# A nanobody interface on a bacterial SnoaL-like domain

This site on a bacterial SnoaL-like domain-containing protein mixes aliphatic and aromatic side chains with histidines, acidic residues and exposed backbone. A binder must cover the nonpolar surface while leaving nearby polar groups with partners or access to water. All structures and binding effects described here come from computation and await experimental testing.

Target sequence: MYTPDEVRSLVTRYIDMMCNNDIDGIMELYAEGAVSEDPVGGPAHEGKDAIRAFYAAVTPALHVELKGPVCVAANSCAFLLLARHNFEDHSSYLDATDVFTFNDEGKITHMQAFWNMADVREQP

Starting nanobody: QVQLVESGGGLVQAGGSLRLSCAASGRNASSYAIGWFRQAQGKEREFVATITPNRGRTYYTNSVKGRFTISRDDATNTVYLQMNSLKPEDTAIYYCAAIQSFPSETLLKYGYADYWGQGTQVTVSS

This is the structural model for those sequences.
């Protein structure tokens, strides 16, 4: 089980791996049989094959930055991030809160991302 | 789950127009971005156009810009593709697809979607 500071370091590495398209590194954070909901209320991605396919699809299109502290409690954490996607003439932005739940080996068993398509913003 | 039903296909003369509809139903269907794709006989399925649920931002493949218009009626959860100035090379099966991921328009352009319709045939004769 990770300490709170180890969980904060894990989240920092996750953000970095998202920005660098390090899909293999991201998947090392996940337990076998993990479930990812991104967003919550959308189709769940069950198991590492489905989760890998999702990250392979999204990471090349995204820049992600951590906003504010990583909040750690029990076997879980929550953190705010800003995701950005650039087009030729504008950018789209999304604030999301992600929640990771860990097993005793410190692997993610559940990932829940809280956001809504209605909250996507665009700037020139 | 979300179900997508396409309609409005048919036979039309070159230079003519058709309007395709994609009716979306199911839990949270209004939260999905919707795209149109087409597949001509013997070719790979290709992206045509997409519209987001919020503010209705639209994107088109280059070969249809200025001729096709995608629009969305939130009251009925229906997305339309108005196809004007049709050419024989627009002949294909047209599919709608839905996604709830960010960035939705770029993922749709790459063919990543959560749900697909069964397709409607458009045939443009000389």
């Amino acid at each position: 089980m990770y300490t709170p500071d180890e969980v904060r370091s894990l989240v920092t590495r996750y953000i970095d791996m998202m920005c660098n398209n390090d899909i293999d590194g991201i998947m090392e954070l996940y337990a076998e049989g993990a479930v990812s909901e991104d967003p919550v209320g959308g189709p769940a991605h069950e198991g590492k094959d489905a989760i890998r396919a999702f990250y392979a699809a999204v990471t090349p299109a995204l820049h992600v930055e951590l906003k504010g502290p990583v909040c750690v409690a029990a076997n879980s954490c929550a953190f705010l991030l800003l995701a950005r996607h650039n087009f030729e003439d504008h950018s789209s932005y999304l604030d999301a809160t992600d929640v990771f739940t860990f097993n005793d080996e410190g692997k993610i068993t559940h990932m829940q991302a809280f956001w809504n398509m209605a909250d996507v913003r665009e700037q020139p | 789950q979300v179900q997508l039903v396409e309609s409005g296909g048919g036979l039309v003369q070159a230079g003519g127009s058709l309007r395709l509809s994609c009716a979306a139903s199911g839990r949270n269907a209004s939260s999905y971005a919707i795209g149109w794709f087409r597949q001509a006989q013997g070719k790979e399925r290709e992206f045509v156009a997409t519209i987001t649920p919020n503010r209705g931002r639209t994107y088109y493949t280059n070969s249809v810009k200025g001729r096709f218009t995608i629009s969305r009626d939130d009251a009925t959860n229906t997305v339309y593709l108005q196809m004007n100035s049709l050419k024989p090379e627009d002949t294909a099966i047209y599919y709608c697809a839905a996604i709830q991921s960010f960035p939705s328009e770029t993922l749709l352009k790459y063919g990543y979607a959560d749900y697909w319709g069964q397709g409607t045939q458009v045939t443009v004769s000389s």

Numbering is sequential along each chain, with no antibody scheme. Mutations are always in the nanobody. Each mutant is built from and compared with the current lead, initially the starting design.

## CDR3 and the target's strands

Binder F102 rests among target L62, A83, R84, H85, S92, Y93, L94, W115 and V120. Its mutation F102L is predicted to destabilize the complex severely and is set aside. No reliable binding mode emerges, perhaps because leucine cannot fill the space of a broad, flat ring.

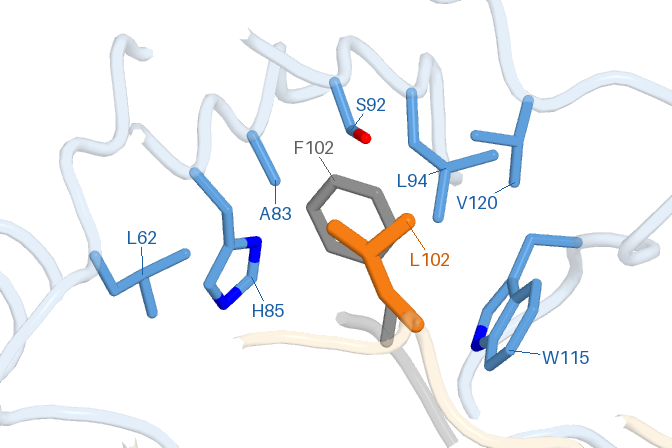
F102L, with the old side chain in gray, the new one in orange and target residues, including H85, L94 and W115, in blue. Throughout, dashed lines are the polar contacts of just the one model drawn; some don't hold up in repeat predictions, and the text doesn't count them.

The next mutant pairs F102I, at the same site, with Y112R, which replaces a tyrosine lying against target A57. It is expected to be a much weaker binder and is dropped. Its placement on the target is uncertain; loss of the F102 ring is a plausible cause, though Y112R may contribute.

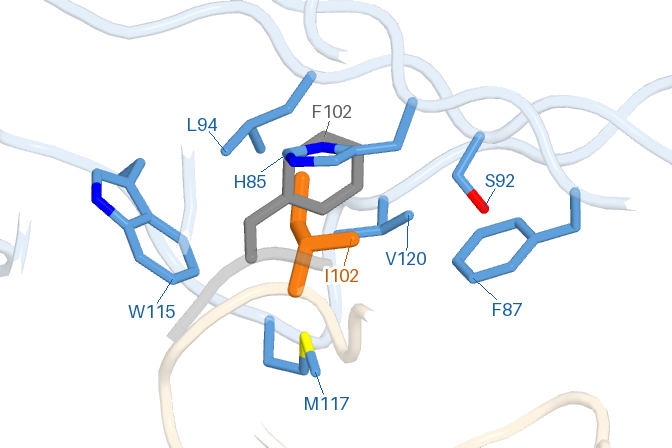
F102I beside target H85, L94, W115 and V120.

## CDR2, CDR3 and the surface around target M117

T52R lengthens a CDR2 residue that has no consistent target contact. The mutation is predicted to strengthen binding, and this mutant becomes the current lead. R52 lies along target M117 and V120 and forms a salt bridge with E122, while binder S104 gains contact with M117. Arginine probably suits the spot because its hydrocarbon stem covers nonpolar surface and its charged tip reaches the acid.

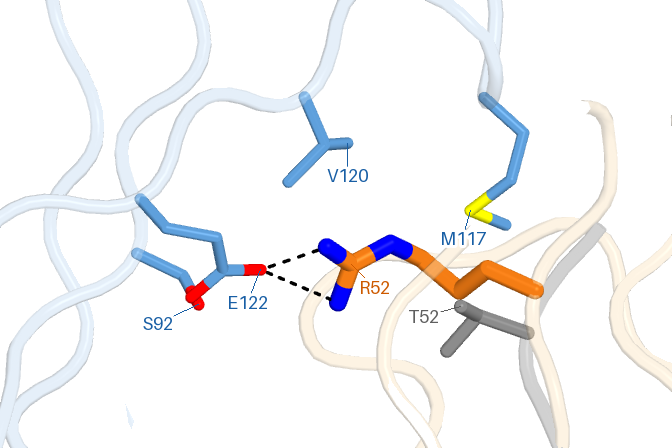
T52R near target M117, V120 and E122.

S104D and D114Y together alter the serine against target M117 and an aspartate against P43. Binding is predicted to weaken sharply, so neither is kept. Y114 spreads over target P39, G42 and P43, and contacts appear elsewhere, but D104 leaves M117 and binder T106 loses its hydrogen bond to H85. A carboxylate may be unwelcome beside methionine, although either mutation could drive the rearrangement.

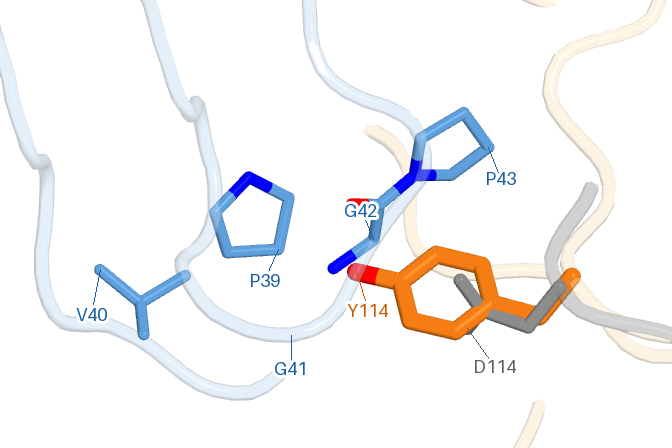
D114Y near target P39, G42 and P43, with the previous binder superimposed on the new pose.

P53F replaces a proline touching target M117, and F102V shrinks the ring that sits by L94 and W115. The pair is predicted to destabilize the complex greatly and is discarded. No dependable pose is found. Valine may leave a cavity, while the bulk added at 53 cannot be judged separately.

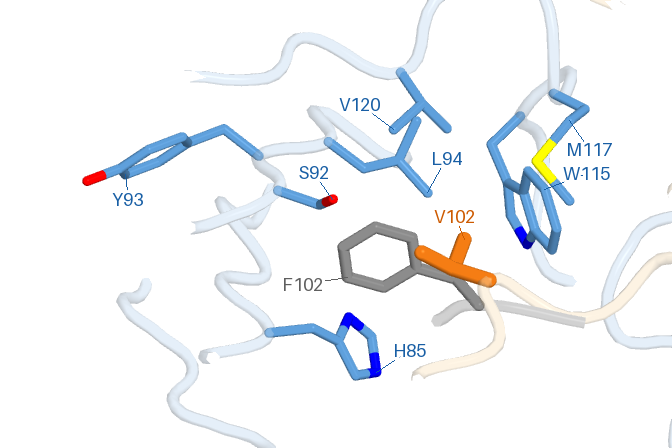
F102V among target H85, L94, W115 and V120.

Binder P103 contacts target A61, L62 and H85, while E105 leans on F87 and carries the same charge as nearby E122. With P103L and E105I, the nanobody is expected to be a far weaker binder, and the current lead stands. The complex cannot be modelled with confidence. Removing proline might loosen the loop that presents F102, outweighing any relief of charge repulsion.

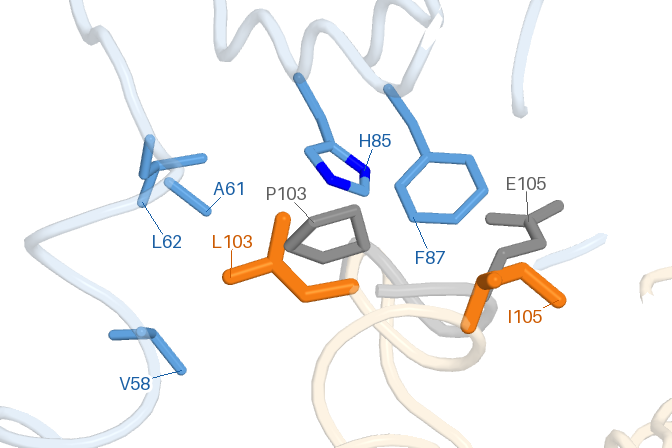
P103L and E105I with target A61, L62, H85 and F87.

R52Y removes the arginine spanning target M117, V120 and E122, and S104F enlarges the serine against M117. This combination is predicted to weaken binding markedly and is not retained. F104 still touches M117, and Y52 hydrogen-bonds to target H90 and rests on E122, while binder Y59 shifts from H90 to E88. The lost salt bridge is a likely cost, though crowding by F104 is also possible.

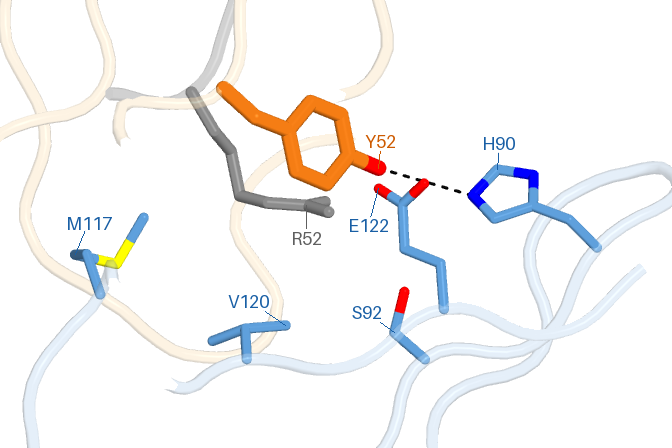
R52Y near target H90, M117, V120 and E122.

Binder S101 only grazes target D38, F54, W115 and M117. Here S101K accompanies F102L, at the ring beside H85, L94 and W115. A large destabilization of the complex is predicted, and both are left behind. The mutant has no convincing docked structure, but since F102L does this alone, little is learned about lysine.

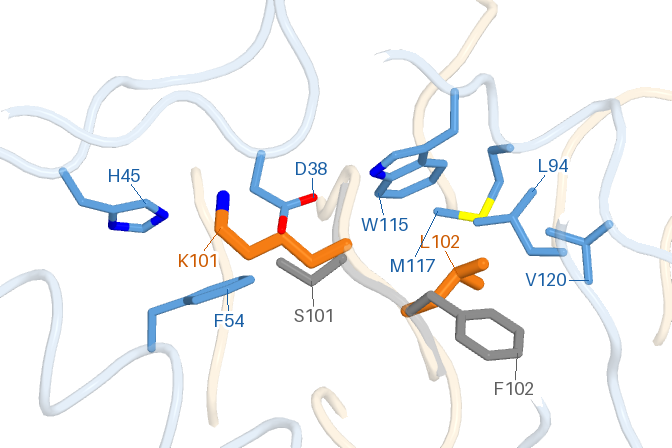
S101K and F102L near target D38, F54, L94 and W115.

## CDR1 and the interface rim

Y32P replaces a tyrosine resting on target P43, and N54P an asparagine that skims A118. The mutant is expected to be a weaker binder and is passed over. P54 settles against A118, but P32 loses P43 and binder Q100 loses P39. Reduced coverage of these target prolines may outweigh the gain.

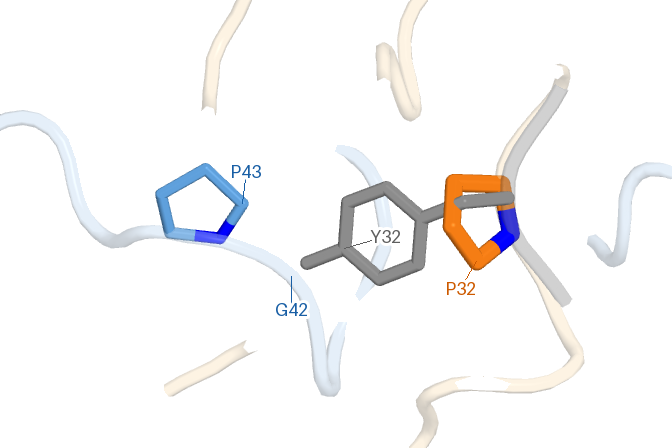
Y32P beside target G42 and P43.

S31D changes a serine in slight contact with target N116 and M117, while Y110R changes a tyrosine with no lasting contact. Together they are predicted to stabilize the complex, giving a new current lead. D31 hydrogen-bonds to N116, and R110 brushes target A57 and P60. Pairing a carboxylate with the asparagine amide plausibly helps, but neither mutation is tested alone.

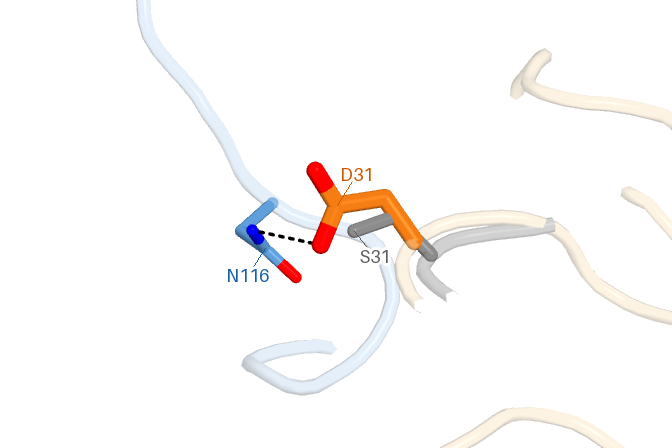
S31D next to target N116.

## Contacts flanking the core

Binder L107 lies against A57 and V58 on a target helix. L107Y is predicted to weaken binding substantially, so leucine stays. Tyrosine touches the same two residues, yet binder R57 loses its hydrogen bond to H90, S104 leaves M117 and T106 no longer rests on H85. The larger ring may push the binder out of register.

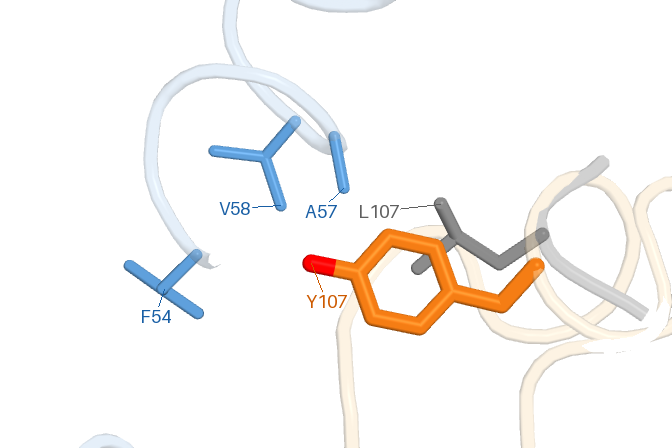
L107Y against target F54, A57 and V58.

P53V exchanges the proline on target M117 for a side chain of similar size. The expected result is a weaker binder, and proline is retained. V53 does not hold the contact, and neighboring R52 lifts off M117 and V120, suggesting that proline's rigidity helps position the arginine.

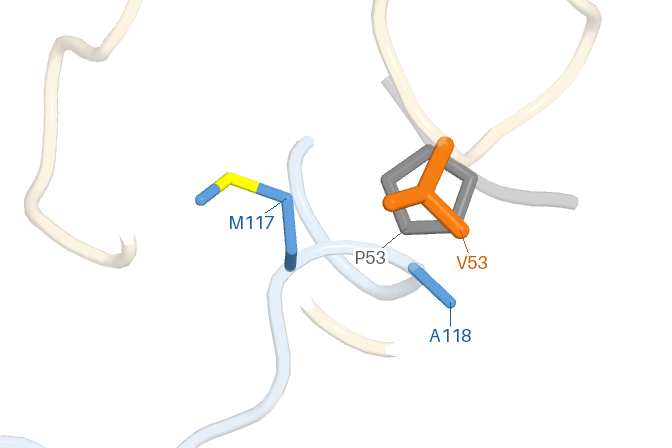
P53V near target M117 and A118.

R52H shortens the arginine that reaches target M117, V120 and E122; Y59Q removes a tyrosine that covers F87 and H90 and hydrogen-bonds to H90. These mutations are predicted to destabilize the complex and are not adopted. H52 and Q59 make only glancing contacts, with M117 and F87 respectively. Binder R57 takes up a salt bridge to E122, which apparently does not compensate for the lost packing.

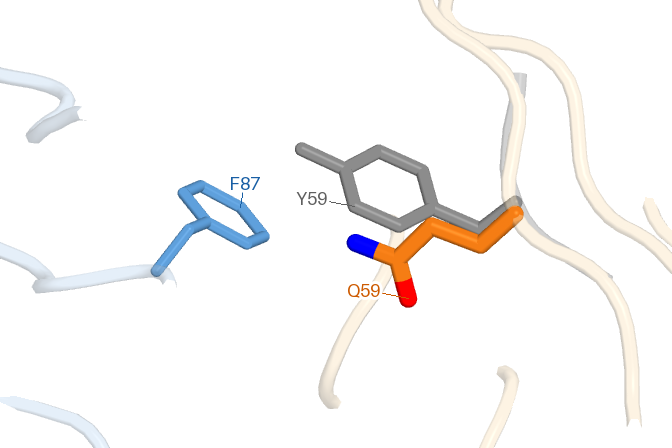
Y59Q beside target F87, with the previous binder overlaid on the new pose.

## The base of CDR3

Q100N trims a glutamine touching target P39, and Y112I replaces a tyrosine that now has no stable contact. Predicted binding strengthens, and the double mutant takes over as current lead. N100 keeps P39, and I112 lightly touches target A57. These small contact changes do not explain the gain or show which mutation provides it.

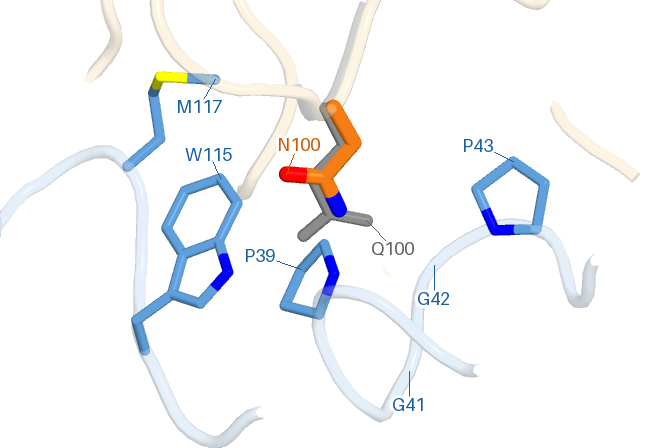
Q100N near target P39, G41, G42 and P43.

Binder Y115 has only marginal contact with target P43. Y115N is predicted to weaken binding and is not carried forward. Asparagine makes no persistent target contact; the loss seems too small to account for the result, so the ring may also support the loop.

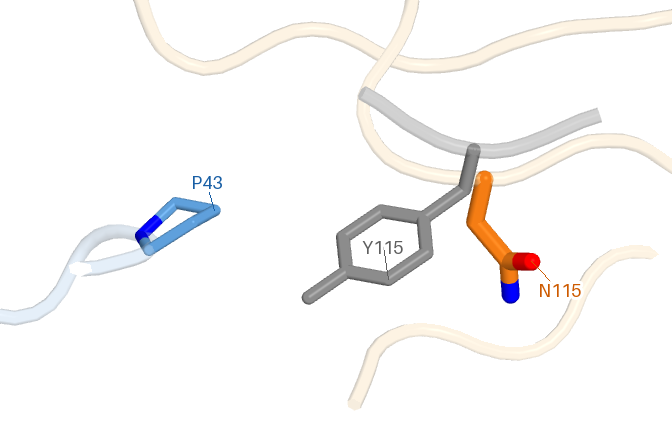
Y115N near target P43.

## The resulting interface

The best design carries S31D, T52R, Q100N, Y110R and Y112I and is expected to be a much stronger binder than the start. In its confidently modelled interface, R110 also hydrogen-bonds to the backbone of target A57.

Final nanobody: QVQLVESGGGLVQAGGSLRLSCAASGRNASDYAIGWFRQAQGKEREFVATIRPNRGRTYYTNSVKGRFTISRDDATNTVYLQMNSLKPEDTAIYYCAAINSFPSETLLKRGIADYWGQGTQVTVSS

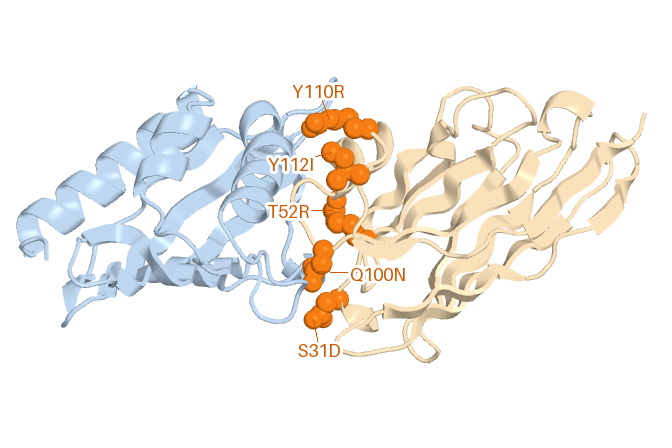
The final complex, with the target in pale blue, the binder in pale orange and side chains that differ from the start as orange spheres.

The predictions favor phenylalanine at binder 102, amid target H85, L94, W115 and V120, and arginine at 52, covering M117 and V120 while pairing with E122. They favor proline at 53 and leucine at 107 against the A57 helix. The favored design also keeps P103, a small S104, and T106 and Y59 hydrogen-bonded to target H85 and H90, though these are never varied singly. At the rim, it places D31 by target N116 and Y32 on P43, and retains Y115.

The predictions argue against aliphatic replacements at 102, tyrosine at 107, and mutations that gain local contacts while disturbing those with target M117, H85 or H90.